# Changing an antibody Fv round by round against RhuM

The target is the RhuM protein from Bacteroidales.

Target sequence: MKRGIIIIENKTVSVTGNEVWMTATEIAGLFHAGVPAVNAAIKAVRKSDVLNDYEVCRYMRLENGLHADVYALEIIIPIAFRLNTYCTHVFRRWWKTEKYGRKL

Starting Fv, with each chain numbered sequentially: VH: EVKLVESGGDLVKPGGSLKLSCAASGFTFSSYEMSWVRQTPDKRLEWVATIDQYEDSTYYPDSVKGRFTISRDNAKNTLYLQMSSLKSEDTAMYYCARGSYRDASIMAYWGQGTTVTVSS VL: DIELTQSPSSLTVTAGEKVTMSCKSSQSLLNSENGRLFVTWYQQKPGQPPKLLIYWASNRYSGVPDRFTGSGSGRDFTLTISSVQAEDLAVYYCQNTLGLPYTFGAGTKLELK

A model of the two together, with the target as the first chain:
């Protein structure tokens, strides 16, 4: 239904909605980083990875009725490893625990 | 294969009402923004309505706002256009169009259309 | 509303000729945030619905032959067919996809001698 948004509150990481699709501005808010730093990280991840842009990037309508570029979790995760903030540290710990503790 | 099939076009008197349907198949209907676009007898194209994938937000040009209602039933893979207070200017071929996955603003697939004629 | 002016309204050419047609917008179709030009071109053959041809000014949609080239900047866009084939007989429309309302040009009709 609604696109998924990752939120960090009091060291807890949660996802609202369904499939994660976040704008650069929303990723900047998530990690408490500048939008320019997030945009640079997005560009670097897309350049240095074999990700299929078709699968991980969309230009879709947001809740405000305007279209915007949005990025999948496959882009957001590497950004958390490229930026150094308190929130990226919290996110990286959560992601490691999710990977190791998650039943497959 | 993506398939869009419009139906419900008819001859209607001015002031009348008509409901168009578009049956969708070959894709996950609930993942896509859907639109109606009409082609008037002079072959001009006019965007008529758009609805988001969530059955939530609808958009119209001033020419039809308040008279037309786009809706969708994601369980039935069907798009609708409820038209009321029809005018002779509404005479057109009405196409159902699907947005692109990569860019929702791009109408990547079109149906064959259904004809609406508004005449006394 | 963004107005799109297409010229010429019609063209008559022989097979194998190069064709260029114009779409001029009343406002820039550049999205400054992502650098993309939001003009879309459609081909409509007689008795058929419009078919997506070019998106983001210059990107050919899947299955579109290499002879079709879109280009332009800001407010001025062109569609070029490098060597016209018989099956290219159609009306070509440009569309604003930058913002609502999504407006179309009046079309350029391509005919063969």
């Amino acid at each position: 239904m609604k696109r998924g948004i990752i939120i960090i509150e009091n060291k807890t990481v949660s996802v609202t909605g369904n499939e994660v699709w976040m704008t650069a501005t929303e990723i900047a808010g998530l990690f408490h980083a500048g939008v320019p730093a997030v945009n640079a990280a997005i560009k670097a991840v897309r350049k240095s990875d074999v990700l299929n842009d078709y699968e991980v990037c969309r230009y879709m309508r947001l809740e405000n009725g305007l279209h915007a570029d949005v990025y999948a979790l496959e882009i957001i995760i590497p950004i958390a490893f490229r930026l150094n903030t308190y929130c990226t540290h919290v996110f990286r710990r959560w992601w490691k625990t999710e990977k190791y503790g998650r039943k497959l | 294969e993506v398939k869009l099939v419009e139906s419900g076009g008819d001859l209607v008197k001015p002031g009348g009402s008509l409901k168009l349907s578009c049956a969708a198949s070959g894709f996950t209907f609930s993942s896509y923004e859907m639109s109606w676009v009409r082609q008037t007898p002079d072959k001009r194209l006019e965007w008529v309505a758009t609805i988001d994938q969530y059955e939530d937000s609808t958009y119209y040009p001033d020419s039809v706002k308040g008279r037309f209602t786009i809706s969708r039933d994601n369980a039935k893979n069907t798009l609708y256009l409820q038209m009321s207070s029809l005018k002779s200017e509404d005479t057109a071929m009405y196409y159902c169009a699907r947005g692109s996955y990569r860019d929702a603003s791009i109408m990547a697939y079109w149906g064959q259309g259904t004809t609406v004629t508004v005449s006394s | 509303d963004i107005e799109l002016t297409q010229s010429p309204s019609s063209l008559t050419v022989t097979a194998g000729e190069k064709v260029t047609m114009s779409c001029k917008s009343s406002q820039s179709l550049l999205n400054s945030e992502n650098g993309r030009l939001f003009v879309t071109w459609y081909q409509q053959k007689p008795g058929q619905p419009p078919k997506l041809l070019i998106y983001w000014a210059s990107n050919r949609y899947s299955g579109v032959p290499d002879r079709f080239t879109g280009s332009g900047s800001g407010r001025d866009f062109t569609l070029t067919i490098s060597s016209v084939q018989a099956e290219d007989l159609a009306v070509y429309y440009c569309q604003n996809t930058l913002g609502l309302p999504y407006t179309f040009g009046a079309g350029t009709k391509l005919e063969l001698k």

All structures and all shifts in binding described here come from computation, not experiment.

## Round 1: VH Gln53→Val + Asp56→Glu + Ala104→Ser

In CDR-H2, VH Gln53 grazes target Met60 and VH Asp56 has no lasting contact. In CDR-H3, VH Ala104 pairs backbone to backbone with target Tyr59.

The result is a large predicted gain, and this variant becomes the reference, the design that new changes are made on and compared with. VH Ser104 keeps the pairing and hydrogen-bonds to target His67, which VH Glu33 releases. VH Val53 forms a backbone hydrogen bond with target Met1, while VH Glu56 stays free. A small hydroxyl plausibly suits the space beside the target's strands, though the changes share the credit.

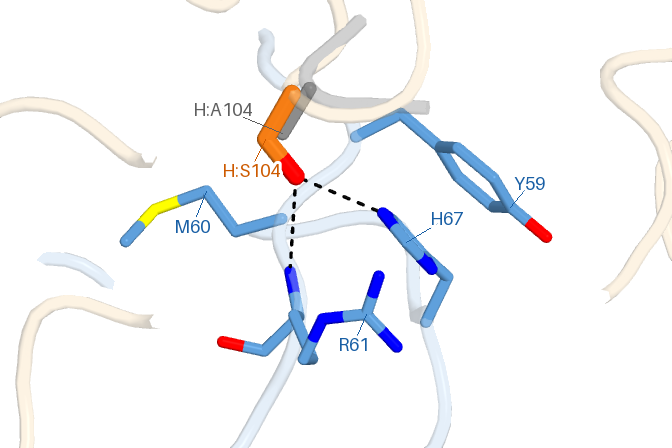
VH Ala104→Ser beside target Tyr59, Met60, Arg61 and His67, with the old side chain gray, the new one orange and the target blue. Dashes in these pictures mark polar contacts in a single prediction; only those that persist from model to model count as bonds in the text.

## Round 2: VH Asp52→His + Tyr101→Asp + Asp103→Ala

VH Asp52 brushes target Arg61, and VH Asp103 rests on target Tyr59. VH Tyr101 lies against target Trp21 and Arg58 and hydrogen-bonds to the Glu55 backbone.

A large predicted loss follows, with no reliable docking. A short acid at VH 101 may both give up packing and be repelled by target Glu55.

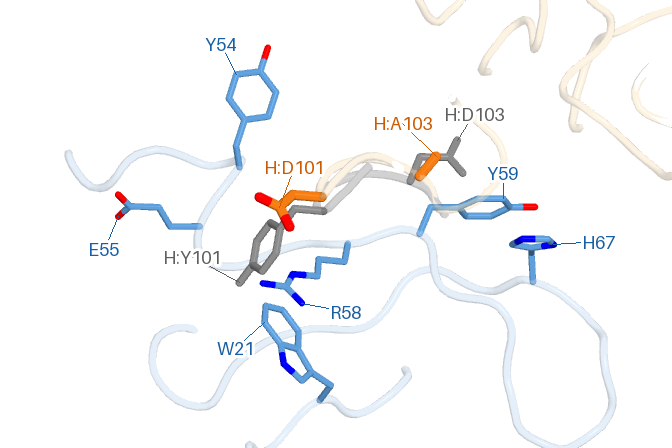
VH Tyr101→Asp + Asp103→Ala near target Trp21, Glu55, Arg58 and Tyr59.

## Round 3: VH Tyr101→Arg + VL Asn34→Val

VH Tyr101 still sits by target Trp21, Glu55 and Arg58. VL Asn34, in CDR-L1, hydrogen-bonds to target Asp69.

The pair brings a predicted gain and becomes the reference. VH Arg101 keeps the hydrogen bonds to target Glu55 and Arg58 and now packs against Glu55, while VL Val34 only skims target Tyr59 and Asp69. A long, positive side chain probably suits this acidic helix, although neither change is tested alone.

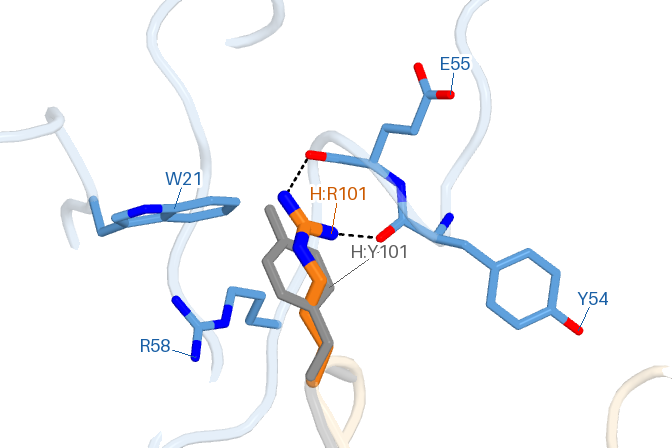
VH Tyr101→Arg among target Trp21, Tyr54, Glu55 and Arg58.

## Round 4: VH Tyr59→Ala + VL Phe38→Leu + Leu100→Gln

VH Tyr59 packs against target Arg61, which VL Leu100 just reaches. VL Phe38 leans on target Tyr59.

The predicted loss is large, so the reference stands. VL Leu38 still meets target Tyr59, but VH Ala59 and VL Gln100 lose touch with the target. Stripping the cover from target Arg61 is a likely cost.

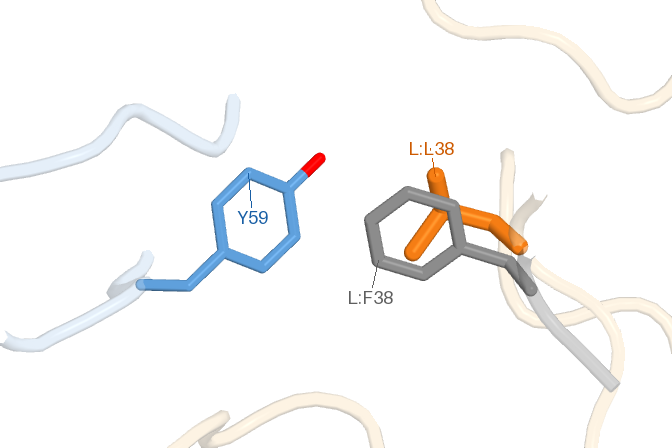
VL Phe38→Leu next to target Tyr59.

## Round 5: VH Tyr59→Trp + Arg102→Gly + VL Val34→Phe

VH Arg102 lies along target Tyr54 and Cys57, near the like charge of Arg46, and pairs with the Tyr59 backbone. VH Tyr59 covers target Arg61, and VL Val34 makes only glancing contact.

This set gives a large predicted loss, and its placement is uncertain. Glycine removes side-chain packing and may loosen CDR-H3, while the bigger rings could crowd their sites.

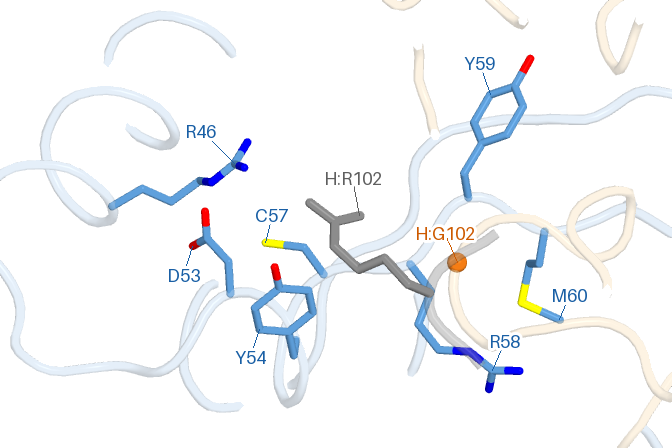
VH Arg102→Gly, overlaid on the reference pose, with target Arg46, Tyr54, Cys57 and Tyr59.

## Round 6: VH Tyr54→Gly + Ser105→Ile + VL Tyr102→Met

VH Tyr54 spreads over target Arg61, Leu62 and Glu63 and hydrogen-bonds to the Arg61 backbone. VL Tyr102 also hydrogen-bonds to target Arg61, and VH Ser105 grazes target His67.

Together they cause a large predicted loss. VH Ile105 packs against target His67, but VH Gly54 and VL Met102 hold nothing. The added packing apparently cannot make up for both tyrosines.

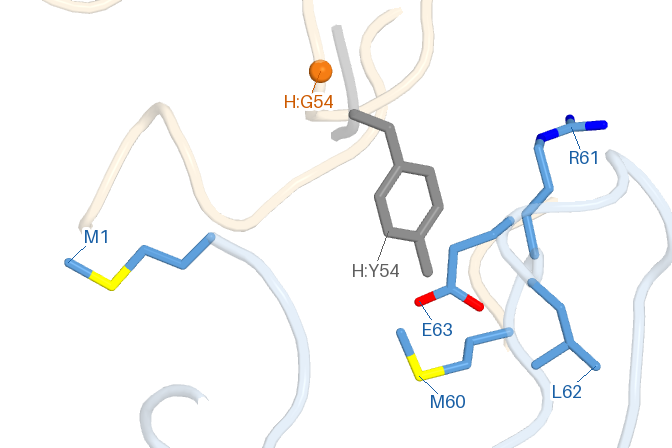
VH Tyr54→Gly by target Arg61, Leu62 and Glu63.

## Round 7: VL Arg36→Glu + Tyr55→Pro

VL Arg36 forms a salt bridge with target Asp69. VL Tyr55 is a framework residue with no persistent target contact.

The model shows a large predicted loss and settles on no dependable pose. The charge reversal would set one acid against another, and proline may also disturb the framework.

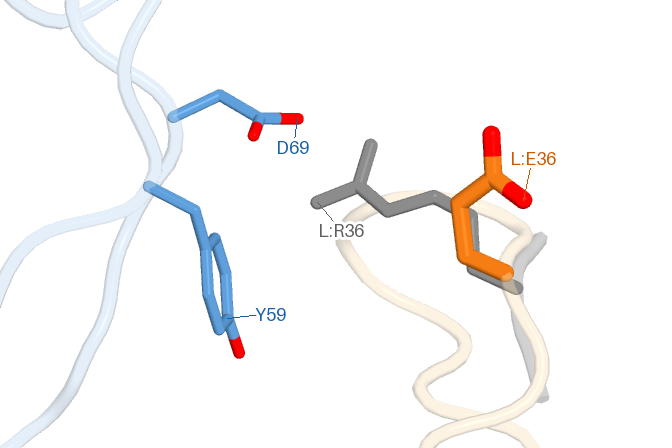
VL Arg36→Glu, overlaid on the reference pose, with target Tyr59 and Asp69.

## Round 8: VH Ser104→Asn + VL Tyr55→Asn + Arg60→Asn

VH Ser104 hydrogen-bonds to target His67 and to the backbones of Tyr59 and Arg61. Neither VL residue holds the target.

Here too the predicted loss is large. VH Asn104 keeps the pairing with target Tyr59 and presses on Met60, but drops the bonds to His67 and Arg61. Serine's short reach seems to fit better, although the VL changes, still out of contact, could act indirectly.

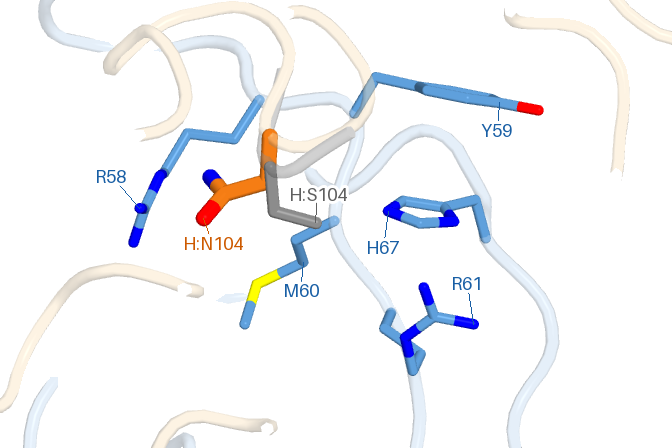
VH Ser104→Asn with target Tyr59, Met60, Arg61 and His67.

## Round 9: VH Ser30→Asp + Tyr54→Gly + Arg102→Asp

VH Ser30 brushes target Met1, VH Tyr54 covers target Arg61 to Glu63, and VH Arg102 packs against target Tyr54 and Cys57.

The combination ends in a large predicted loss. VH Asp30 and Gly54 merely skim target Met1, VH Asp102 keeps only its backbone pairing, and neighbouring VH Arg101 loses its hydrogen bonds. An acid might seem a better match for target Arg46, but any benefit appears outweighed by lost packing.

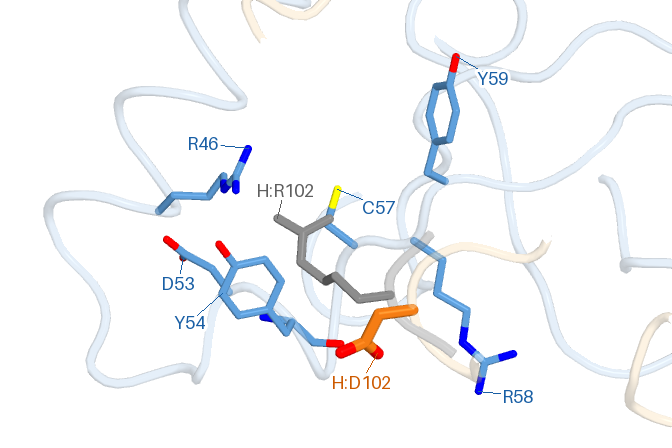
VH Arg102→Asp near target Arg46, Asp53, Tyr54 and Cys57.

## Round 10: VH Glu33→Arg + Arg101→Thr + VL Arg36→Lys

VH Glu33 and VL Arg36 form salt bridges with target Arg61 and Asp69, respectively. VH Arg101 engages target Glu55 and Arg58.

With a large predicted loss and no trustworthy docking, the variant is set aside. Arginine at VH 33 would repel target Arg61, and threonine is probably too short to reach target Glu55. The milder lysine swap cannot be judged separately.

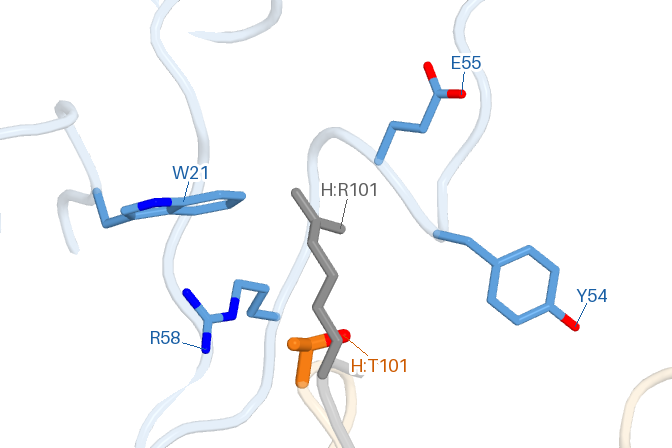
VH Arg101→Thr, overlaid on the reference pose, with target Tyr54, Glu55 and Arg58.

## Round 11: VH Asp52→Glu + Ile106→Val + Met107→Pro

VH Asp52 lightly touches target Arg61, while VH Ile106 and Met107, in CDR-H3, stay clear of the target.

The outcome is a predicted loss. VH Glu52 now packs against target Arg61, but VH Val53 loses its bond to target Met1. The CDR-H3 positions remain out of contact, so any effect there is presumably on loop shape.

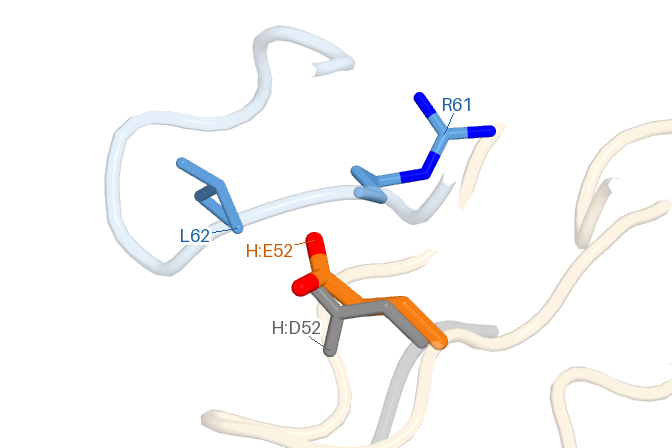
VH Asp52→Glu beside target Arg61 and Leu62.

## Round 12: VH Tyr54→Arg + Ser105→Gly

VH Tyr54 rests on target Arg61, Leu62 and Glu63, and VH Ser105 sits at the edge of target His67.

A large predicted loss comes with an unresolved binding mode. Arginine may be a poor substitute for a ring on target Leu62, especially beside positive Arg61, and glycine could slacken CDR-H3.

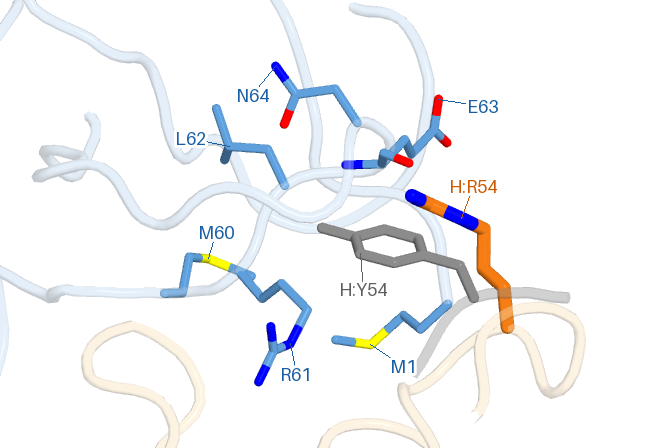
VH Tyr54→Arg, overlaid on the reference pose, with target Arg61, Leu62 and Glu63.

## Round 13: VL Val34→Thr + Tyr102→Phe

VL Val34 skims target Tyr59 and Asp69. VL Tyr102, in CDR-L3, hydrogen-bonds to target Arg61.

Conservative as they are, these changes yield a large predicted loss and no convincing pose. Phenylalanine lacks the hydroxyl for that bond, as did methionine in round 6, which suggests the hydroxyl matters.

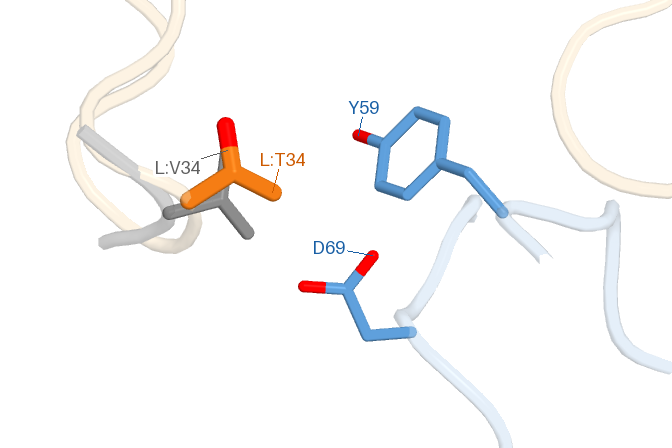
VL Val34→Thr, overlaid on the reference pose, with target Tyr59 and Asp69.

## Round 14: VH Tyr54→Phe + VL Tyr55→Pro + Arg60→Met

VH Tyr54 combines ring packing with a hydrogen bond to the target's Arg61 backbone. Both VL residues lie off the interface.

This variant shows a predicted loss. VH Phe54 packs against target Lys2, Leu62 and Glu63 but gives up the hydrogen bond, perhaps without enough new surface to compensate. The complex still forms in the model with VL Pro55, pointing to the charge reversal as the bigger problem in round 7.

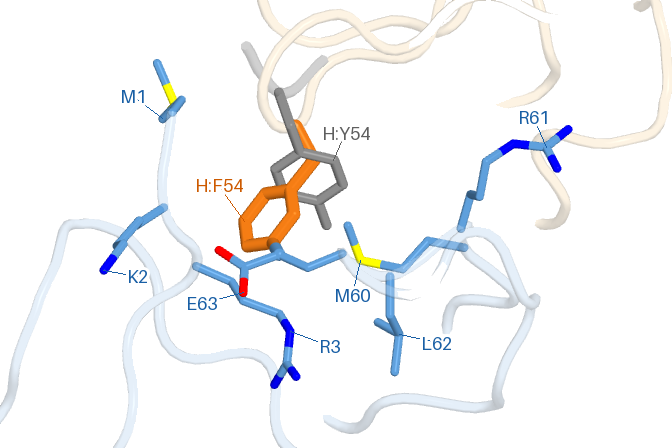
VH Tyr54→Phe among target Lys2, Arg61, Leu62 and Glu63.

## Round 15: VH Arg102→Ser + Asp103→Tyr + VL Arg36→Tyr

VH Arg102 and Asp103 line the target's Cys57–Tyr59 strand, and VL Arg36 pairs with target Asp69.

The predicted loss is large, and the docking is unreliable. Removing both arginines likely sacrifices packing and the salt bridge together.

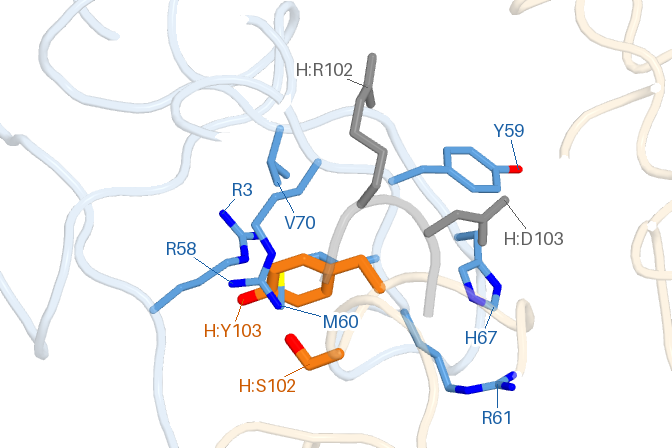
VH Arg102→Ser + Asp103→Tyr, overlaid on the reference pose, with target Arg58, Tyr59 and His67.

## Round 16: VH Tyr54→Trp + Glu55→Tyr + VL Tyr61→Phe

VH Tyr54 covers target Arg61 to Glu63. VH Glu55 and VL Tyr61 have no stable target contact.

A predicted gain makes this the new reference. VH Trp54 nestles among target Lys2, Arg3, Trp21, Met60 and Leu62. VH Tyr55 takes over packing on target Leu62 and Glu63 and hydrogen-bonds to Arg3, while VL Phe61 stays out of contact. The adjacent rings probably bury enough surface to outweigh the lost bond to the target's Arg61 backbone.

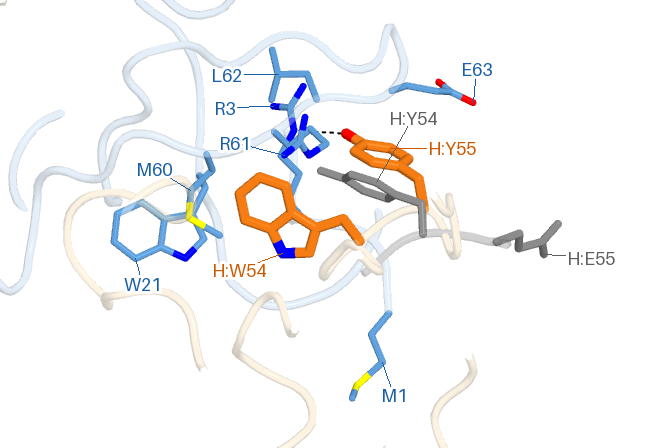
VH Tyr54→Trp + Glu55→Tyr with target Arg3, Trp21, Met60, Leu62 and Glu63.

## Round 17: VH Asp52→Glu + Trp54→Pro

VH Asp52 grazes target Arg61, and VH Trp54 fills the patch around target Trp21 and Met60.

The pair produces a large predicted loss with no settled pose. Since VH Glu52 allowed docking in round 11, the likelier cause is proline, which removes the broad ring and constrains CDR-H2.

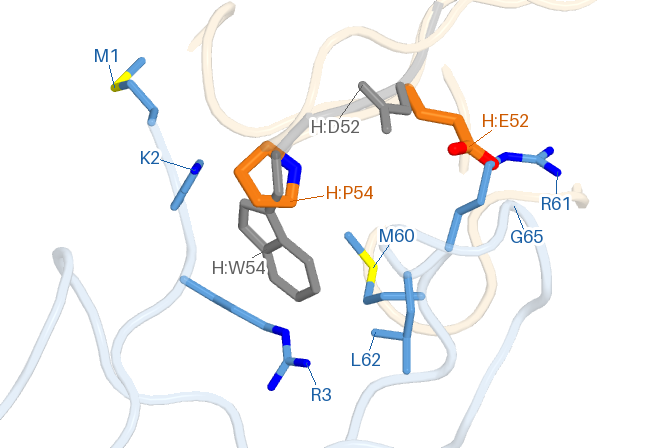
VH Asp52→Glu + Trp54→Pro, overlaid on the reference pose, with target Lys2, Arg3, Met60, Arg61 and Leu62.

## What this target wants from a binder

The best design is the round 16 variant, which also carries the changes from rounds 1 and 3. It shows a large predicted gain over the start, with a confidently modelled interface.

Final sequence: VH: EVKLVESGGDLVKPGGSLKLSCAASGFTFSSYEMSWVRQTPDKRLEWVATIDVWYESTYYPDSVKGRFTISRDNAKNTLYLQMSSLKSEDTAMYYCARGSRRDSSIMAYWGQGTTVTVSS VL: DIELTQSPSSLTVTAGEKVTMSCKSSQSLLNSEVGRLFVTWYQQKPGQPPKLLIYWASNRFSGVPDRFTGSGSGRDFTLTISSVQAEDLAVYYCQNTLGLPYTFGAGTKLELK

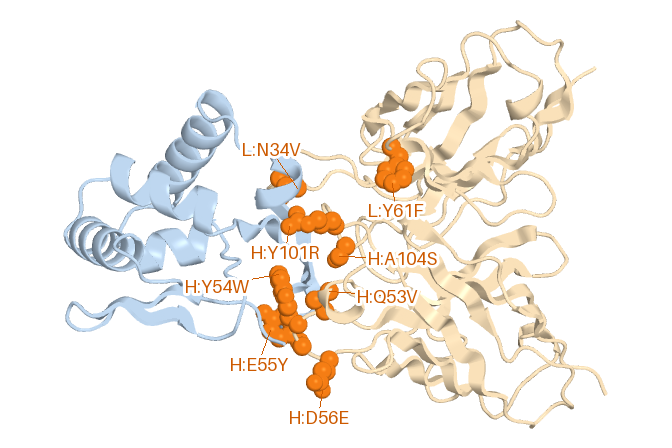
The final complex, with the target pale blue, the Fv pale orange and side chains that differ from the start as orange spheres.

Changes always came in groups, so preferences at single positions are inferences. The predictions favor a CDR-H3 that pairs with the backbone of target Tyr59. That loop does best with a small hydroxyl at VH 104 for target His67, arginine at VH 101, which salt-bridges target Glu55 in the final model, and a long side chain at VH 102 against target Tyr54 and Cys57.

They also favor surrounding target Arg61 with an acid at VH 33, a ring at VH 59 and a tyrosine hydroxyl at VL 102. Arginine at VL 36 answers target Asp69, and phenylalanine at VL 38 supports target Tyr59. Large aromatics at VH 54 and 55 cover the patch formed by target Arg3, Trp21, Met60 and Leu62.

The predictions argue against reversing the charges at VH 33 or VL 36, shortening VH 101 or 102, removing the ring at VH 54, and putting glycine or proline into CDR-H2 or CDR-H3.